# A nanobody against TusB, mutation by mutation

## The starting design

The starting design was a 118-residue nanobody (VHH) modelled against the sulfurtransferase complex subunit TusB from Saccharospirillum.

Target sequence: MAFLTLTQPPTPRQLALFHVWLTSEDRLLLREDARVMIWQPNPTEAQGYIRESDAQALGGERHPDWALINDADWVEMTQQQHPVVTW

Starting binder: QVQLQESGGGLVQAGGSLRLSCAASGYISGAKGMGWYRQAPGKEREFVAAILSSGSTYYADSVKGRFTISRDNAKNTVYLQMNSLKPEDTAVYYCAALYKDGRSRRYWGQGTQVTVSS

Computed backbone of the complex, before any changes:
Amino acid sequence: MAFLTLTQPPTPRQLALFHVWLTSEDRLLLREDARVMIWQPNPTEAQGYIRESDAQALGGERHPDWALINDADWVEMTQQQHPVVTW
Amino acid sequence: QVQLQESGGGLVQAGGSLRLSCAASGYISGAKGMGWYRQAPGKEREFVAAILSSGSTYYADSVKGRFTISRDNAKNTVYLQMNSLKPEDTAVYYCAALYKDGRSRRYWGQGTQVTVSS
């Protein structure tokens, strides 16, 4: 299991890597420019997340593949589970 | 159970080269890919490179053109050739392997220190 943060929408090449490299036990947080992905299905096997504050700032509409998470829960999860990876 | 053992780390001057090795042992049926991550002090572990069972290779933008990942299937070993090293490359480098044998499993090595002096 890995916790991954994505800050840009993935390129098609990165998606091909993610298809093989990410598993359903991984968790993927959308940040920064990657937040535009919340209006489309999750293209990976990883469990998708967006912060509650980000979802509200983007108008509240999101595809159901992306679960809301608050900042405290994400910090707690990443402090207890290793590795944490920025992509 | 798969065990990963990294080697080849050390101290090198900026502009220099190192070659890391990661040997996989144990039962390894279902391997889908191997790769490298690195973690500098006080930072999160970041992706460096991967080579998939198809032979496809992937690199982080920060290392493209300088690092080359390769594989020797007969030895169950993956290599990371690191050229034109910079102080920013200083980190513990971790080997990772992905296996899908029933369940998807990602295995990590214990890491090897790479230090690039200016």

All structures and binding outcomes here were computed, not measured. Residues are numbered sequentially along each chain, without an antibody scheme.

The binder's framework lay along the target's C-terminal strand, with binder R45 forming backbone hydrogen bonds to target V84 and T86, and binder Y37 and F47 resting against target W87. The CDRs met a helical surface bearing target R13, L17, V20 and W21.

## Step 1: L98I+R105G

In the binder's CDR3, L98 rested against target W21, while R105 had no lasting partner. Predicted affinity after L98I+R105G turned out far lower. No reliable pose emerged, and the two effects could not be separated.

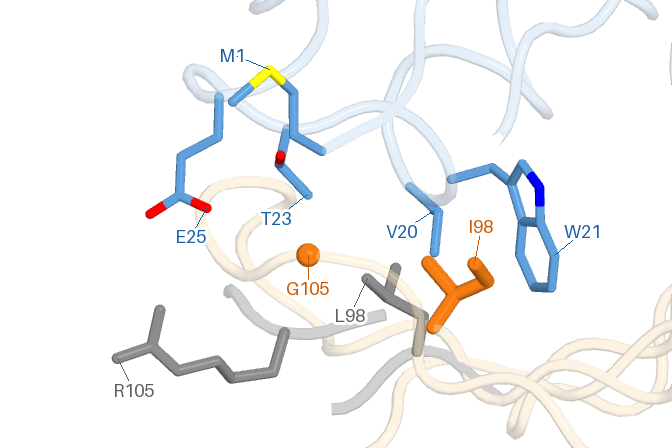
L98I+R105G overlaid on the earlier pose near target V20, W21 and T23, with old side chains gray, new ones orange and target residues blue. Here and below, any dashes link polar atoms that lie close in one sampled model; the discussion ignores those that don't recur across predictions.

## Step 2: Y58F+R106Y

Binder Y58, in CDR2, touched target R13 and L17. R106, in CDR3, hydrogen-bonded to the target's W21 backbone and formed a salt bridge with its D26. In this variant, the modelled interaction was greatly weakened. The pose was uncertain. Tyrosine cannot keep the salt bridge, although losing the Y58 hydroxyl may also have mattered.

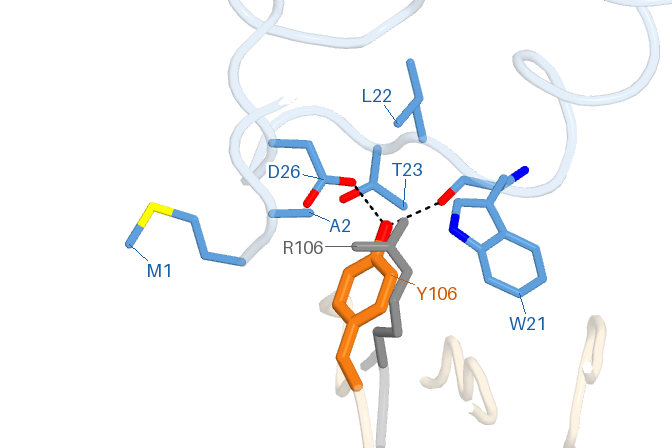
R106Y near target W21 and D26.

## Step 3: G33D+R105K

Binder G33, in CDR1, grazed target W21, and binder R105 made no steady contact. For G33D+R105K, computed binding was far lower. No dependable pose was found. A carboxylate beside a hydrophobic patch may be costly, but neither mutation was tested alone.

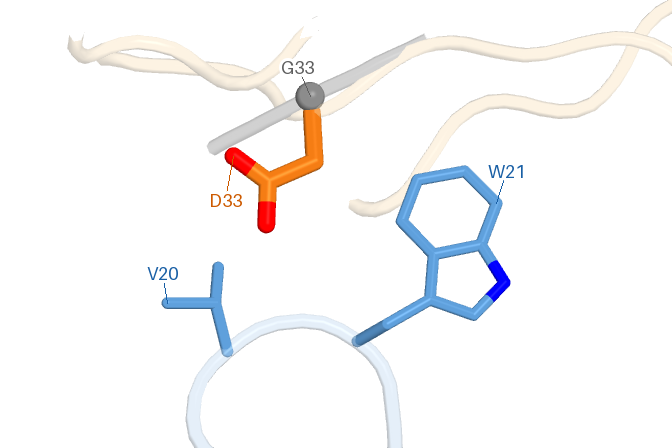
G33D overlaid on the earlier pose near target V20 and W21.

## Step 4: G33A

This mutation added only a methyl group to the glycine bordering target W21. Against the current lead, still the starting design, predicted affinity was lower. The variant could not be placed reliably, so contacts offered no explanation.

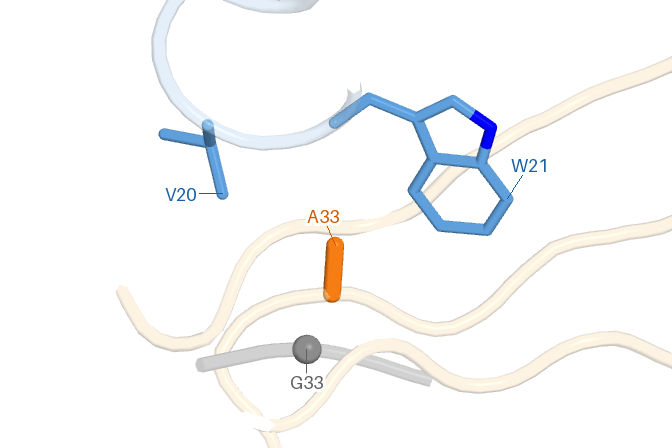
G33A beside target V20 and W21.

## Step 5: L52V+Y58R

In the binder's CDR2, L52 lay against target L17 and V20, and Y58 against target R13 and L17. Modelled recognition of the target was much poorer. The pose was unresolved. Valine's shorter reach, or repulsion between the new arginine and target R13, could have contributed.

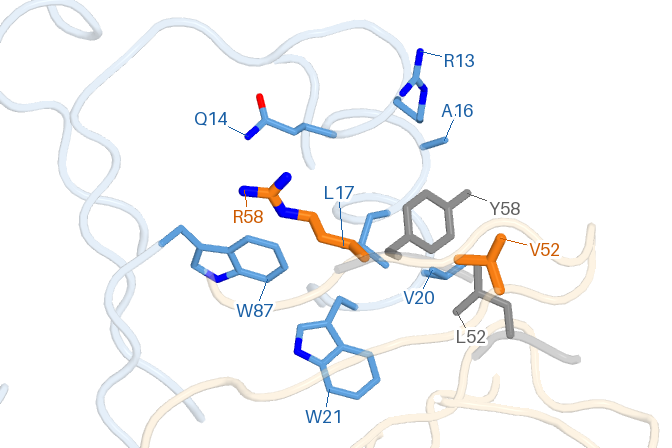
L52V+Y58R near target R13, L17 and V20.

## Step 6: Y58K

Lysine replaced the binder's aromatic ring beside target R13 and L17. Predicted affinity turned out far lower. No trustworthy pose emerged, but a flexible, positive side chain plausibly made a poor neighbor for arginine and leucine.

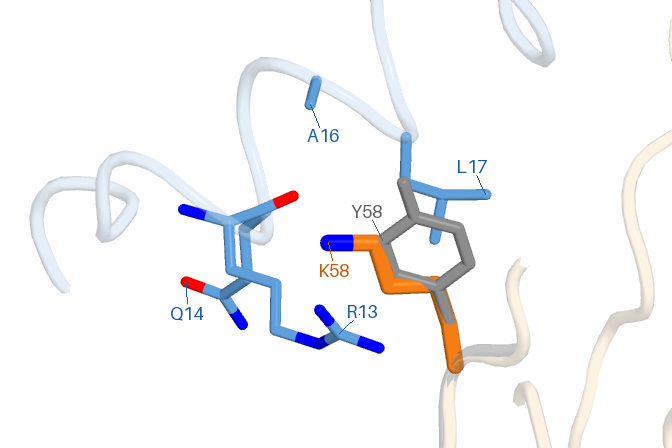
Y58K overlaid on the earlier pose near target R13 and L17.

## Step 7: A50T

Binder A50, in CDR2, only brushed target L17 and W21. In the A50T variant, the computed interaction was strengthened, and it became the current lead.

T50 both pressed against target W21 and hydrogen-bonded to it, a likely source of the gain, since threonine offers a methyl and a hydroxyl in little space. Binder Y37 switched its hydrogen bond from target W21 to W87, and a backbone hydrogen bond to target R13 passed from binder T57 to Y59. Binder Y58 gained contact with target A16, while binder L52 lost target L17.

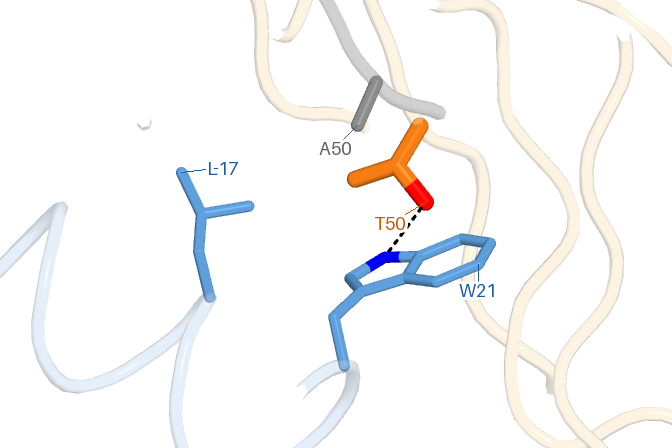
A50T beside target L17 and W21.

## Step 8: L52F

Binder L52 now rested on target V20. For L52F, predicted binding was lower. F52 reached target L17 as well, but binder Y58 shifted from target A16 to R13, and binder Y59 lost its backbone hydrogen bond to that arginine. The larger ring may have displaced the rest of CDR2.

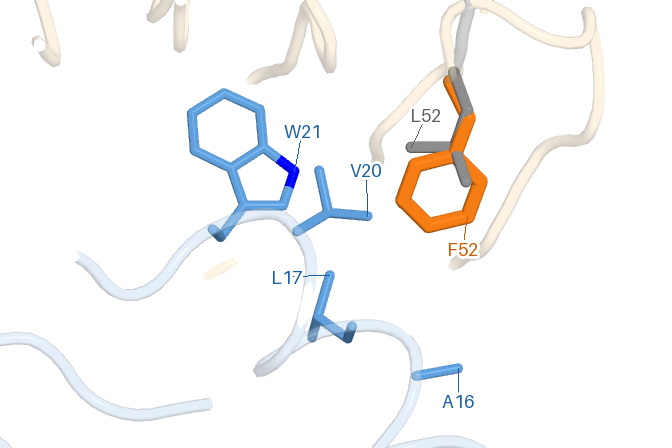
L52F beside target L17 and V20.

## Step 9: G33A

Alanine again replaced binder G33, which in the current lead skimmed target V20 and W21. Relative to that lead, predicted affinity was far higher, and A33 was carried forward with T50.

A33 nestled against target W21, although a salt bridge between binder R103 and target E25 was lost. Only T50 distinguished this variant from that of step 4, so threonine probably settled the interface in a way that let the methyl group fit.

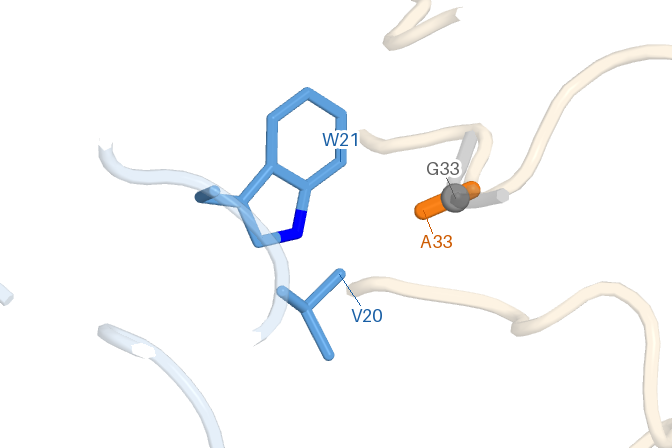
G33A near target V20 and W21.

## Step 10: A33W

The binder's small alanine against target W21 became tryptophan. Modelled recognition was much poorer. No reliable pose was obtained, and a space that suited a methyl group was probably too tight for an indole.

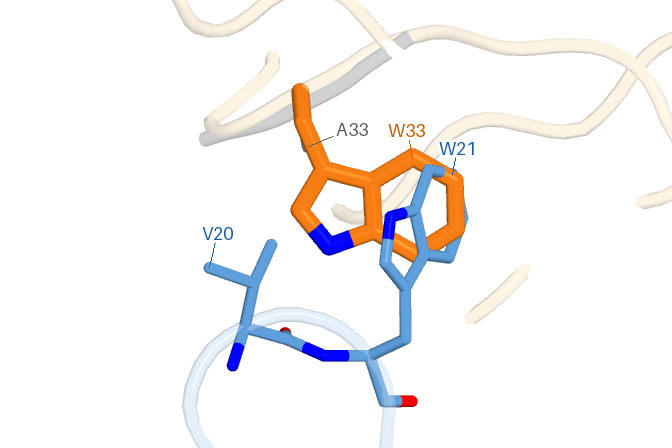
A33W overlaid on the earlier pose near target V20 and W21.

## Step 11: Y59R+L98T

Binder Y59, in CDR2, made a backbone hydrogen bond to target R13, and binder L98 touched target W21. Computed affinity after this pair turned out far lower. The pose was uncertain. Added positive charge near the arginine and reduced hydrophobic cover for the tryptophan were both possible causes.

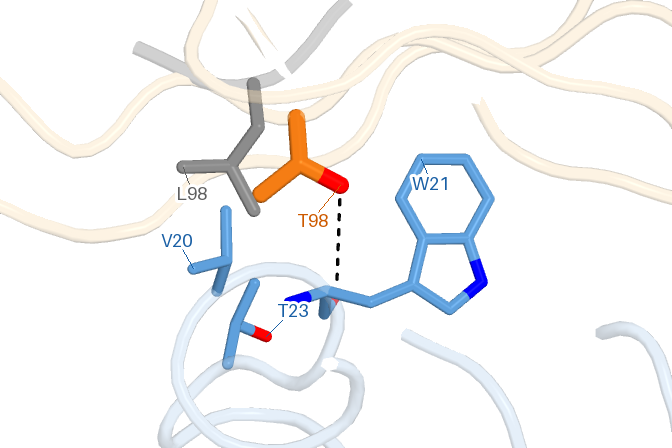
L98T near target V20, W21 and T23.

## Step 12: Y58H+L98I

Binder Y58 leaned on target L17, and binder L98 on target W21. In this variant, the predicted interaction was strengthened, and both mutations joined the current lead.

H58 kept only marginal contact with target L17, whereas I98 engaged both V20 and W21. Binder K32 and K100 also gained contact with target V20, K100 hydrogen-bonding to its backbone. Isoleucine branches closer to the backbone than leucine, which may have suited this patch. Its different fate in step 1 could reflect the accompanying R105G or the absence of T50 and A33.

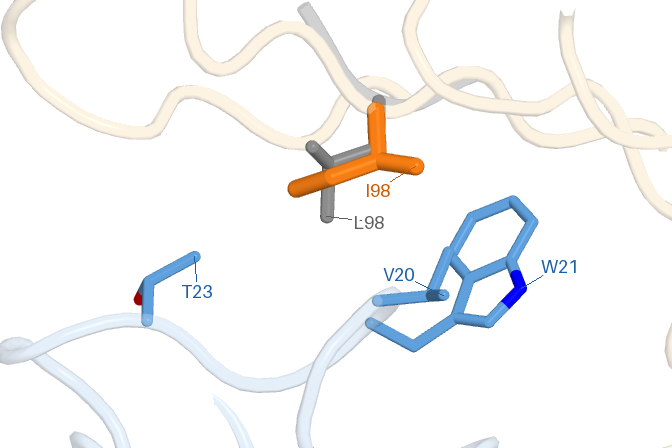
L98I near target V20, W21 and T23.

## Step 13: Y59F

By now binder Y59 scarcely reached target R13. For Y59F, computed binding was about steady, and the current lead was kept. F59 was equally peripheral, suggesting that the hydroxyl contributed little. A new contact between binder W108 and target V85 brought no evident benefit.

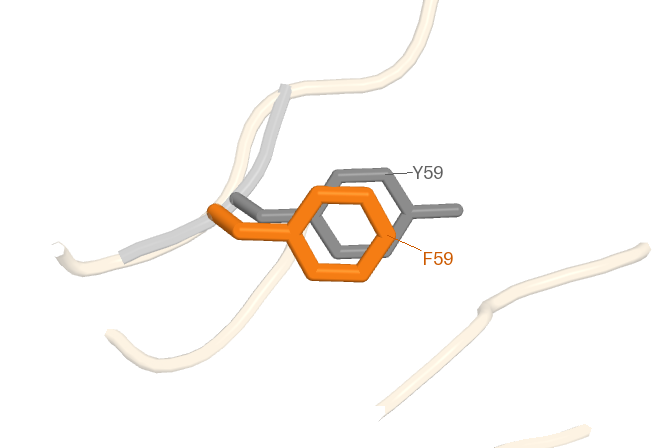
Y59F, with no target residue close enough to be drawn.

## Step 14: I98L

Binder I98, against target V20 and W21, reverted to leucine while H58 stayed. Compared with the current lead, predicted affinity was lower.

L98 kept target W21 but lost V20. Binder K32 also lost that valine, and binder K100 lost hydrogen bonds to the backbone of target H19 and V20, though binder W108 gained target V85. This reversal isolated a benefit of isoleucine, probably in seating CDR3 against the helix. The contribution of H58 remained unsettled.

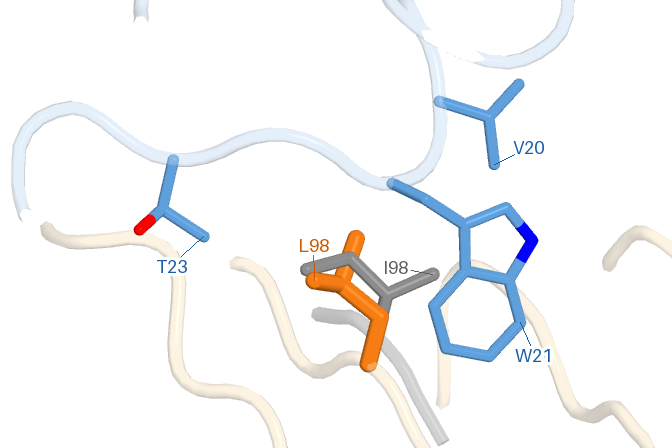
I98L near target V20, W21 and T23.

## Step 15: T50D

Binder T50 touched target W21 and hydrogen-bonded to it. In the T50D variant, modelled recognition was much poorer. No dependable pose emerged. Aspartate can accept hydrogen bonds, but burying its charge beside target L17 and W21 probably cost too much.

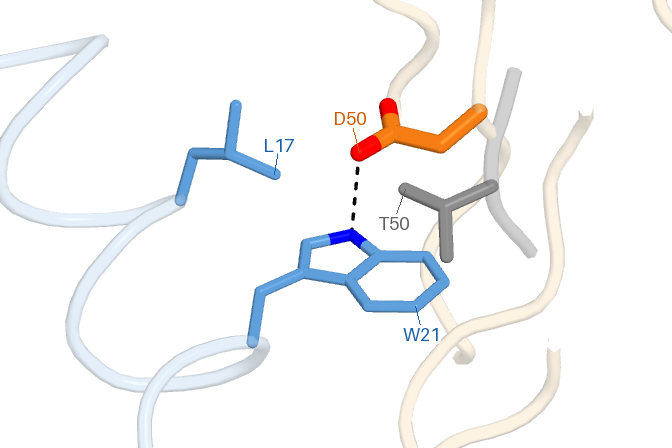
T50D beside target L17 and W21.

## Step 16: L52W

Tryptophan replaced binder L52, which lay against target V20. Predicted affinity turned out far lower. W52 reached target L17 and V20, and binder H58 met target R13, but binder S104 lost a hydrogen bond to target E45. As with phenylalanine, bulk added local contact while apparently disturbing the wider fit.

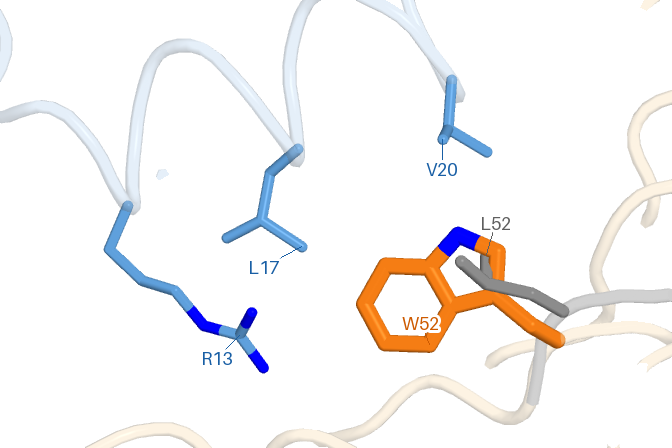
L52W near target R13, L17 and V20.

## The final design

The best design was G33A+A50T+Y58H+L98I, reached in step 12. It was predicted to bind far better than the start, with a confidently modelled interface.

Final binder: QVQLQESGGGLVQAGGSLRLSCAASGYISGAKAMGWYRQAPGKEREFVATILSSGSTHYADSVKGRFTISRDNAKNTVYLQMNSLKPEDTAVYYCAAIYKDGRSRRYWGQGTQVTVSS

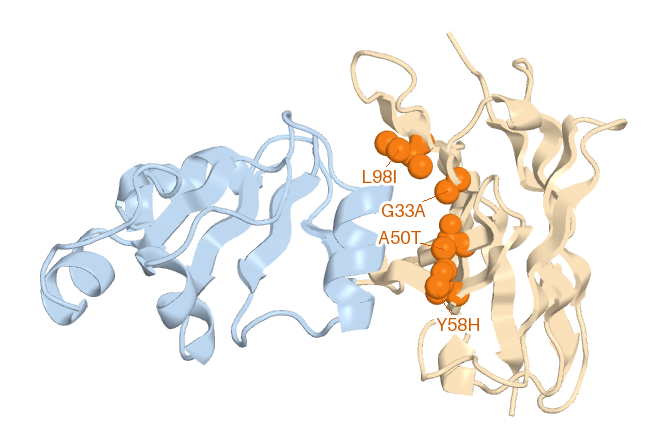
The whole final complex, with the target pale blue, the binder pale orange and side chains that differ from the start as orange spheres.

## What this target wants from a binder

The predictions favored a close fit around target V20 and W21, built from modest binder side chains: threonine at 50 for packing and a hydrogen bond, alanine at 33 once T50 was present, isoleucine at 98 and leucine at 52.

Around that center, binder K100 and R106 bonded to the target backbone and formed salt bridges with target E45 and D26, respectively. Framework residues Y37, E44, R45, F47 and W108 held the target's stretch from P83 to W87. None of these was mutated alone, so their importance rested on modelled contacts.

The predictions disfavored aromatic bulk at binder position 52, tryptophan at 33, aspartate at 50 and positive charge at 58, while position 59 tolerated phenylalanine. Extra contact alone was a poor guide, and even a methyl group was favored only with the right neighbor in place.